Our starting design is an antibody Fv set against a phage head-tail adapter protein, with its loops lying across a target strand and a neighbouring helix.

The target: MRFEDRVDLIVQKVAKYNPVTEKKESVEKILPNIPCNSSALSRERVLAEFGEAYKDITVVRFNHELDIIPTHAILRGLRYRVADVRVYRHKTSIYLHEELLSGN

The starting design: VH: EVQLVESGGGLVKPGGSLKLSCAASGFTFSDYYMSWVRQSPEKRLEWVATISPDGDRKYYPDSVKGRFTISRDNAKNTLYLQMSSLRSDDTAIYYCTRAVRHSLALDYWGQGTILTVSS VL: DIVVTQSPKFMSTSAGDRVSITCKARQDDESNVNWYQQKPGQSPKLLIYREDDRYTGVPDRFTGSGSGTDFTLTISSVQSEDVADYFCQQEYEYTLTFGAGTKLELK

Predicted starting complex, target first:
Amino acid sequence: MRFEDRVDLIVQKVAKYNPVTEKKESVEKILPNIPCNSSALSRERVLAEFGEAYKDITVVRFNHELDIIPTHAILRGLRYRVADVRVYRHKTSIYLHEELLSGN
Amino acid sequence: EVQLVESGGGLVKPGGSLKLSCAASGFTFSDYYMSWVRQSPEKRLEWVATISPDGDRKYYPDSVKGRFTISRDNAKNTLYLQMSSLRSDDTAIYYCTRAVRHSLALDYWGQGTILTVSS
Amino acid sequence: DIVVTQSPKFMSTSAGDRVSITCKARQDDESNVNWYQQKPGQSPKLLIYREDDRYTGVPDRFTGSGSGTDFTLTISSVQSEDVADYFCQQEYEYTLTFGAGTKLELK
């Protein structure tokens, strides 16, 4: 397994209405340029594990445990939501999907 | 303190339906995968259902797929199991369980509720 | 279907002995093997997860390990309070599969 890809991990806190500015505000912390392995999940696994609402899932793998739990990621210039984080012994996989319509 | 309290078990005839509930407290319920696991009279443990923290993803073994539906109400901190087309081999103690973060290992189990399916 | 084979089914031992329980399960980079203890009249309790991580409050005498398809729970010095049923469980692709269990007794 090769770790040739680079991912930015993002922790975005839930947006809250700010009565002073009269808009929702959120804060992001970014850990940039982290080595990873990435691949597309097969269509059979996407359907079985995530269902029909998710067209594509990209798995991003790390050979260690992460210090933070990301909510979003940037991979090859594209922004993703984290659908799941799994730890297998001491390795981490994160499951990325394009954003569904907001509201869940 | 984490607590999981199941309810809704009882005696049902084959082909019948029943809905189990599990009241959760002592943790942020909406952050966790939740599962139902049953234990037969022979003491065998069998996984029945798992639901993602937001409730959007649900997983079942073939033995119950199409007959059982797991659901959750995060506003009420409650987990549910709707069971239909019940059979005698569904007779078991049903446990509400919480998964460890980032794993499906089950770190808290309720006391269980008993389902008996008998003609 | 995933099959998890646990052995032995029964074990009788003396206090202070070292015992091992074996679980044969699928080898996969994206799976975990977990271990539970169930005392008479109680619900199961998590002992070890992710093969070798001891859950909070579990005594140091309990250790987990794995090699290939073989996964082991070891109790380094059995105590009287360790009399229980023990179950392994594999998680794989959001599927959870339990072993048949091992009953541990003291002589």

Numbering is sequential along each chain. Antibody residues carry VH or VL, and the rest are the target's. Every structure and binding effect here comes from computation rather than measurement.

Along the strand, VH Tyr33 and VL Tyr94 hydrogen-bond to Asp84, while VH His102 rests against Val85, Val87 and nearby Ile69. On the helix, VH Tyr59 meets Glu49. Acidic VL residues pair with several target arginines, including Arg45 and Arg89. Each mutant is compared with the best design so far, which we call the parent sequence.

## VH Tyr33Ile/VL Asp29Ser

VH Tyr33 leans on Asp84 as well as bonding to it, while VL Asp29 grazes Tyr88. With both replaced, predicted binding moves sharply downward. No reliable pose emerges, so the lost hydrogen bond is only a suspect.

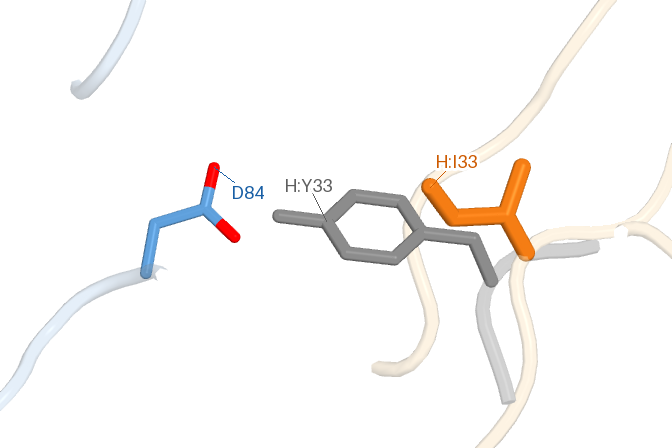
VH Tyr33Ile beside Asp84, with the old side chain gray, the new one orange and the target blue. These views use one predicted model apiece and draw its polar contacts as dashes; the text counts only contacts that most of the models share.

## VH Tyr33Leu/VL Arg50Asn/VL Tyr94Asp

Here we replace both tyrosines that bond to Asp84, along with VL Arg50, which touches Val87. The modelled complex appears far less stable than the parent's and has no dependable pose. Placing an aspartate near Glu49 and Asp84 may add repulsion to the lost bonds.

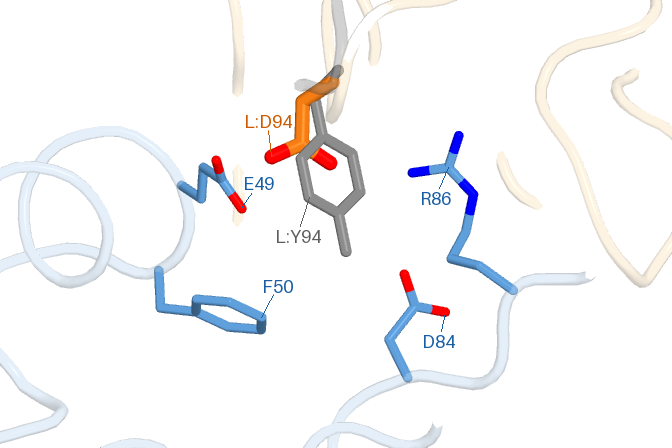
VL Tyr94Asp laid onto the parent's pose, near Glu49, Phe50, Asp84 and Arg86.

## VH Tyr59Ile

In CDR-H2, VH Tyr59 lies against Glu49 and bonds to its backbone. With isoleucine, predicted binding strength persists, and we keep the parent. The new side chain still touches Glu49, and VH Arg57 takes over the backbone bond, which may compensate.

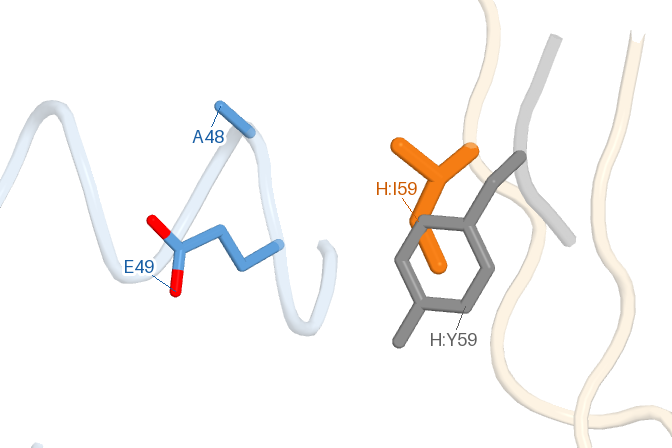
VH Tyr59Ile beside Ala48 and Glu49.

## VL Tyr94Leu

In CDR-L3, VL Tyr94 contacts Glu49 and bonds to Asp84. Predicted binding moves upward, and this mutant becomes the parent sequence. Leucine gives up the bond and nestles against Glu49 and Arg86, perhaps fitting their hydrocarbon stems better. Elsewhere, VL Glu30 gains a hydrogen bond to Tyr95, and VL Asp52 one to His90.

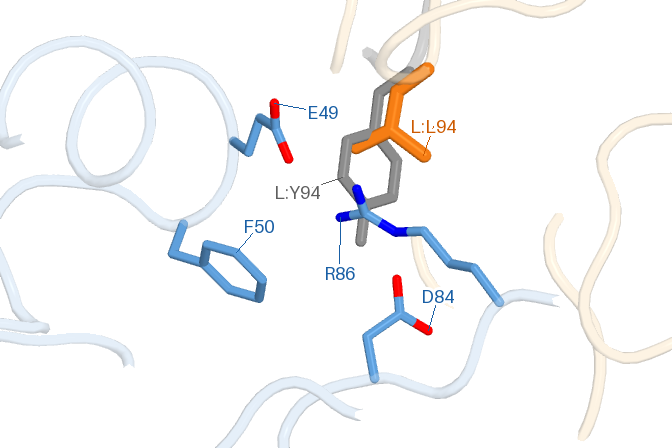
VL Tyr94Leu among Glu49, Phe50, Asp84 and Arg86.

## VL Glu51Leu/Leu94Gly

Now we remove that leucine together with VL Glu51, which forms a salt bridge with Arg89. The modelled complex appears less stable. VL Leu51 touches Arg89 without pairing charges, and VL Gly94 hardly reaches Glu49 or Arg86. Either loss could be responsible.

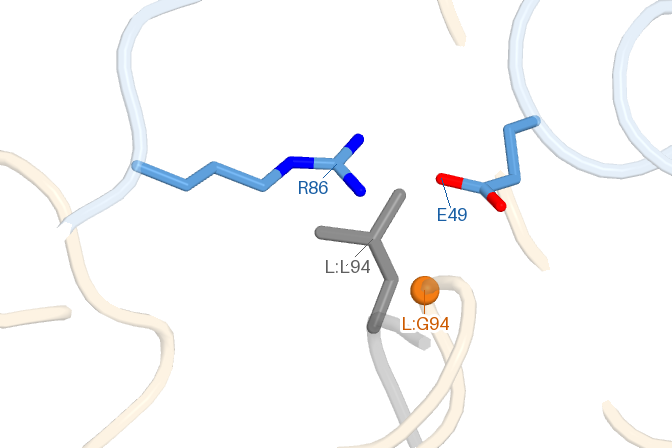
VL Leu94Gly beside Glu49 and Arg86.

## VL Asp53Lys/Glu93Asp

VL Asp53 sits near the like charge of Glu65, and VL Glu93 only brushes Arg45 and Glu49 in this parent. Predicted binding strength shrinks, even though VL Lys53 pairs with Glu65 and VL Asp93 with Arg45. The aspartate also lies near acidic Glu49, and hydrogen bonds to Val85 and His90 disappear, which may outweigh the new salt bridges.

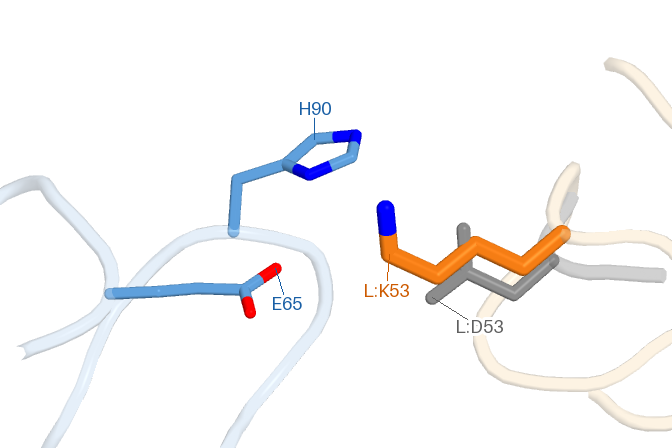
VL Asp53Lys near Glu65 and His90.

## VH Tyr59Val/VL Asp53Pro/VL Glu93Asp

This mutant changes the same two VL positions, plus the tyrosine that bonds to Glu49. Predicted binding heads steeply downward, leaving no trustworthy pose. Proline might distort CDR-L2, but we cannot separate the mutations.

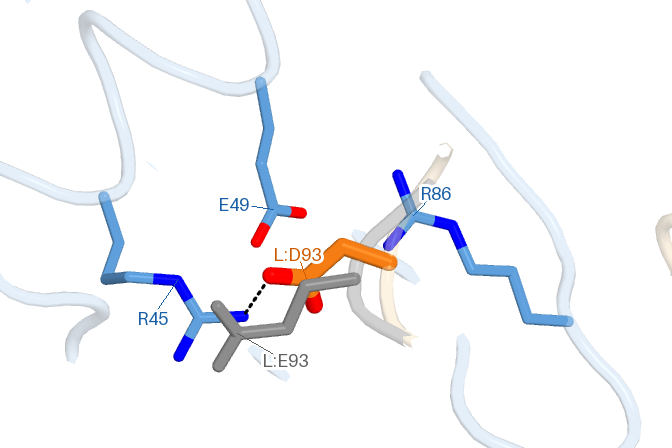
VL Glu93Asp near Arg45, Glu49 and Arg86.

## VH His102Met

In CDR-H3, VH His102 touches Ile69, Val85, Arg86 and Val87, and its side chain bonds to the Val85 backbone. With methionine, the modelled complex appears about as stable, so the parent stays. Methionine loses that bond but keeps the hydrophobic contacts and a backbone-to-backbone bond with Val87, which apparently suffice.

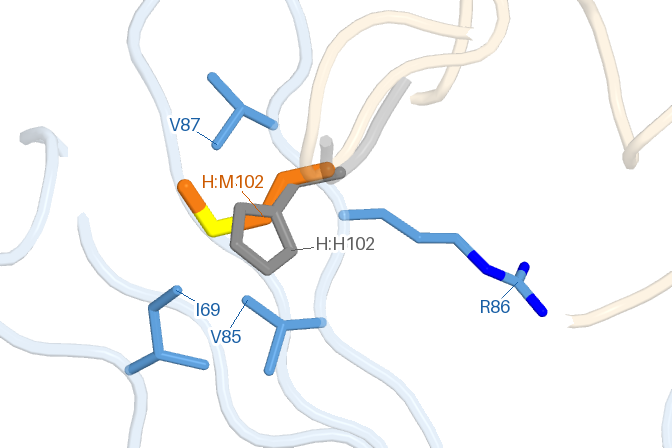
VH His102Met against Ile69, Val85, Arg86 and Val87.

## VH His102Met/VL Glu93Leu

Take the same histidine mutation and also replace VL Glu93, on the fringe of Arg45 and Glu49. Predicted binding strength grows, and both mutations carry forward. Methionine sits as before, and VL Leu93 makes little contact. Since methionine alone is neutral, the leucine seems to tip the balance, possibly by removing negative charge near Glu49.

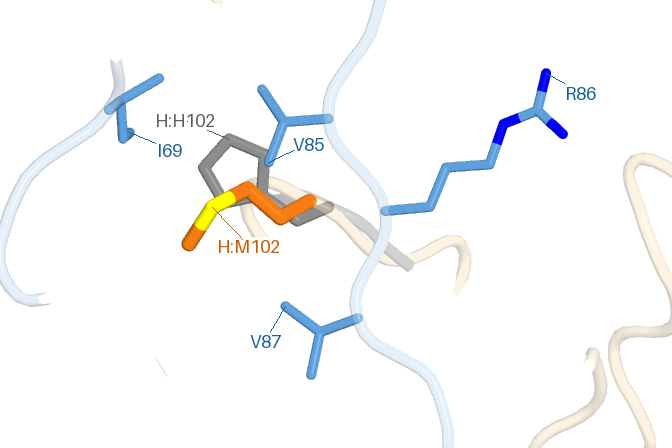
VH His102Met in the double mutant, with Ile69, Val85, Arg86 and Val87.

## VL Leu94Arg

We return to the leucine lying against Glu49 and Arg86. Predicted binding shows no clear movement, and the parent stays. Arginine forms a salt bridge with Asp84 but presses against positive Arg86, so attraction and repulsion may cancel.

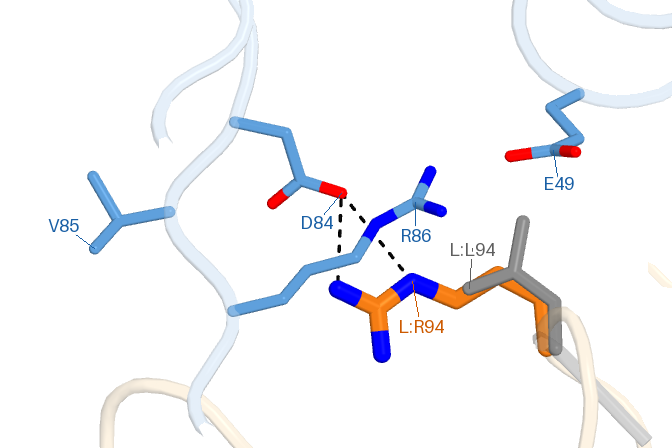
VL Leu94Arg among Glu49, Asp84, Val85 and Arg86.

## VH Tyr33Leu/VL Asp29Asn/VL Glu30Lys

VH Tyr33 holds Asp84, VL Asp29 skims Tyr88, and VL Glu30 engages Arg45, Tyr88 and Tyr95. Carrying these mutations, the modelled complex appears much less stable, and its pose is uncertain. Lysine could repel Arg45, though losing the tyrosine may matter as much.

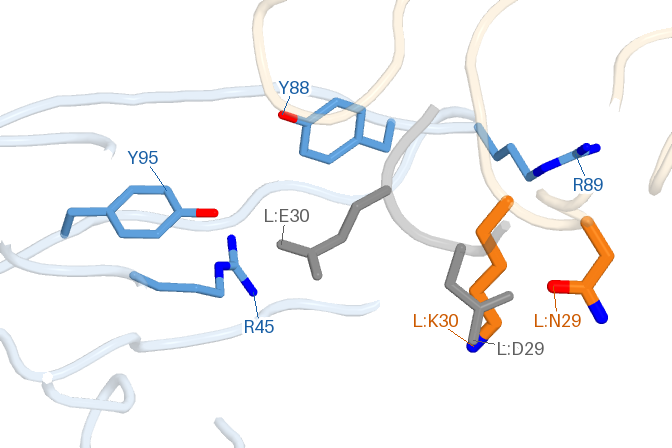
VL Asp29Asn/Glu30Lys laid onto the parent's pose, near Arg45, Tyr88, Arg89 and Tyr95.

## VH Tyr33Ile/VL Leu93Asp

Here the tyrosine on Asp84 changes alongside the leucine at the edge of Arg45 and Glu49. Predicted binding strength shrinks greatly, with no credible pose. Every mutant lacking VH Tyr33 has fared this way, which implicates it without isolating it.

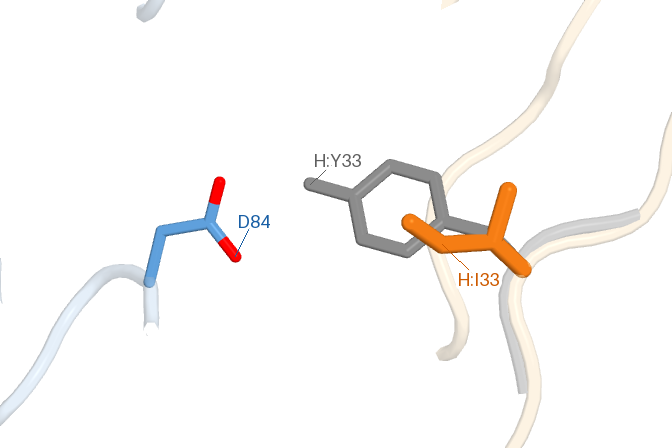
VH Tyr33Ile laid onto the parent's pose beside Asp84.

## VL Asn32Glu/Glu51Tyr/Asp52Glu

VL Asn32 touches Tyr88 and bonds to the backbones of Val87 and Arg89. VL Glu51 contacts Arg89, and VL Asp52 bonds to His90. Predicted binding moves upward, giving us a new parent sequence.

VL Glu32 now lies against Arg89 and bonds to its backbone, VL Tyr51 covers Arg89 and His90, and the longer VL Glu52 adds close contact to its His90 bond. VL Arg26 and VL Ser31 also gain bonds to Arg89. Together, the mutations seem to enclose this target loop more fully.

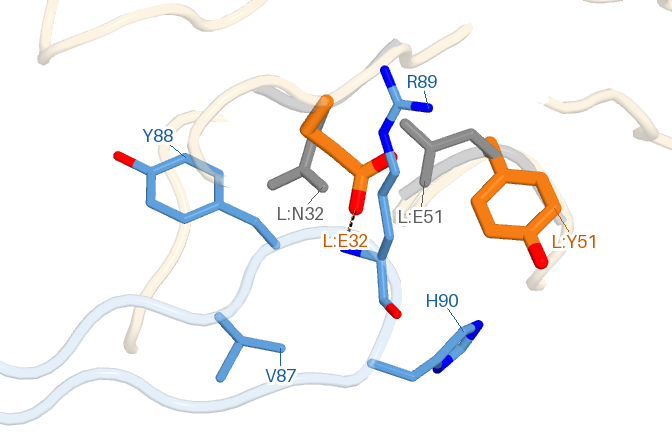
VL Asn32Glu/Glu51Tyr beside Val87, Tyr88, Arg89 and His90.

## VL Glu32Asn/Glu52Lys

These two glutamates hold Arg89 and His90, respectively. With both changed, the modelled complex appears far less stable. VL Asn32 regains its earlier contacts, VL Lys52 touches His90 without bonding, and Arg89 loses its bonds to VL Arg26 and VL Gly68. The hold on the loop probably loosens.

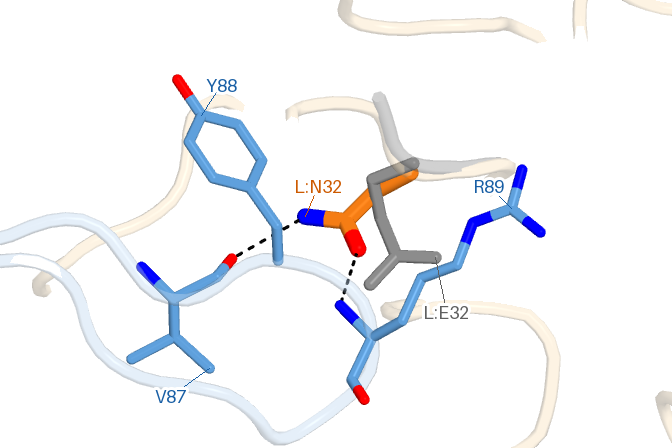
VL Glu32Asn beside Val87, Tyr88 and Arg89.

## VL Glu32Leu

Now we change only the glutamate that bonds to the Arg89 backbone. Predicted binding strength falls sharply, and the pose is unresolved. Leucine's side chain cannot hydrogen-bond, which suggests that this site needs a polar group.

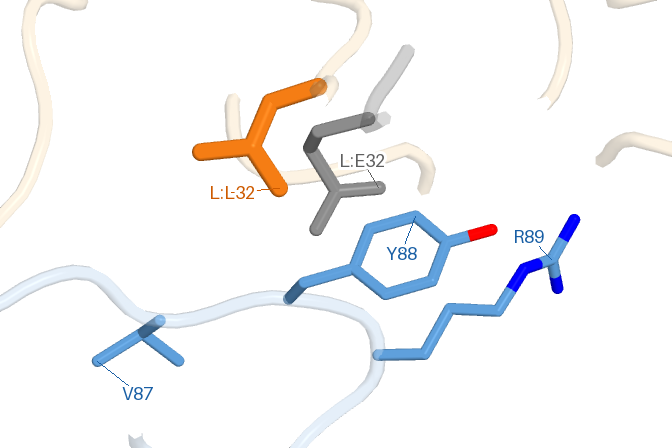
VL Glu32Leu near Val87, Tyr88 and Arg89.

## VL Glu52Tyr

VL Glu52 both touches and bonds to His90. With tyrosine, predicted binding goes steeply downward. The ring may be too bulky, but we have no reliable pose to check.

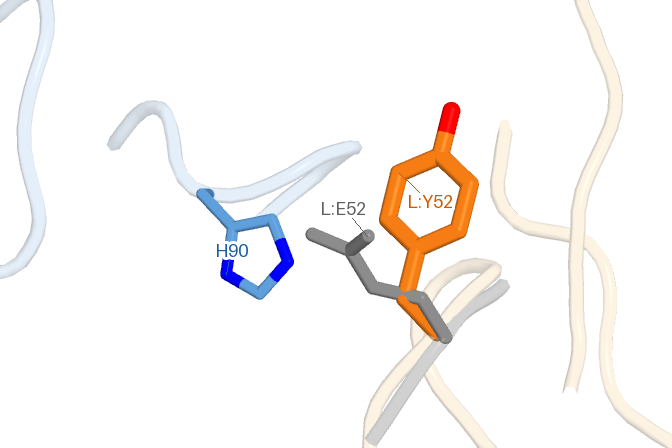
VL Glu52Tyr laid onto the parent's pose beside His90.

## VH Met102Val

VH Met102 covers Ile69, Val85 and Val87. Carrying valine, the modelled complex appears far less stable. The same partners and the Val87 backbone bond remain, so the contacts do not explain the drop. A short, branched side chain may fill the space less well.

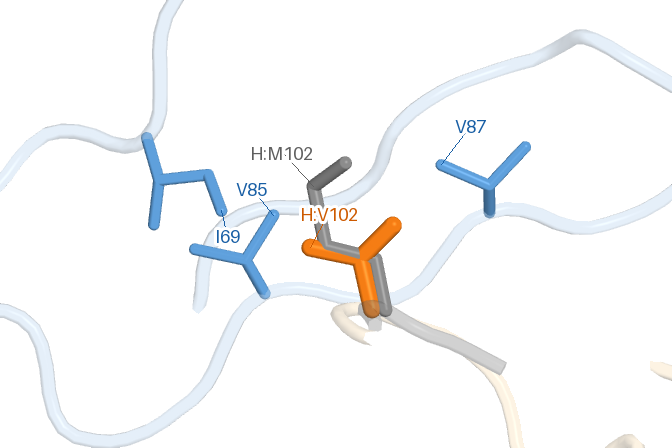
VH Met102Val against Ile69, Val85 and Val87.

## What this target wants

The best design carries VH His102Met and VL Asn32Glu/Glu51Tyr/Asp52Glu/Glu93Leu/Tyr94Leu. Its predicted binding is far better than at the start, and its interface is modelled with confidence.

Its sequence: VH: EVQLVESGGGLVKPGGSLKLSCAASGFTFSDYYMSWVRQSPEKRLEWVATISPDGDRKYYPDSVKGRFTISRDNAKNTLYLQMSSLRSDDTAIYYCTRAVRMSLALDYWGQGTILTVSS VL: DIVVTQSPKFMSTSAGDRVSITCKARQDDESEVNWYQQKPGQSPKLLIYRYEDRYTGVPDRFTGSGSGTDFTLTISSVQSEDVADYFCQQEYLLTLTFGAGTKLELK

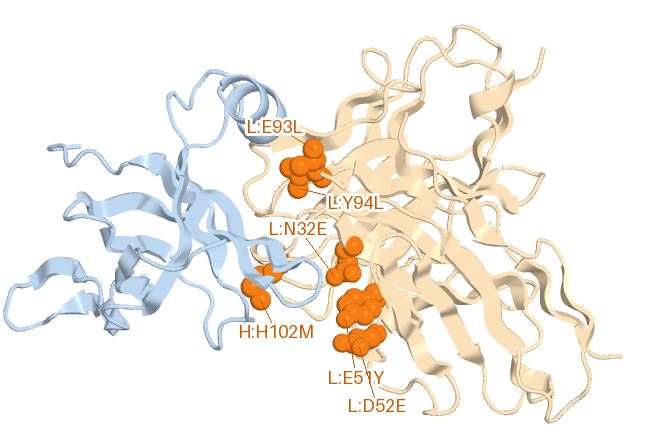
The final complex, with the target pale blue, the binder pale orange and the mutated side chains as orange spheres.

The predictions favor surrounding Arg89 and His90 with hydrogen-bonding glutamates at VL 32 and VL 52, accompanied by tyrosine at VL 51. Over Ile69, Val85 and Val87, they favor a side chain with reach at VH 102, either methionine or histidine. Near Glu49, they favor leucine at VL 93 and VL 94, though the latter tolerates arginine. They also support keeping VH Tyr33 on Asp84 and VL Glu30 on Arg45, on evidence from combined mutations only.

They disfavor leucine at VL 32, tyrosine at VL 52 and valine at VH 102, and every combination tried with aspartate at VL 93 fares worse. A new salt bridge does not by itself promise better predicted binding here, so check which like charges sit beside it and which contacts are lost.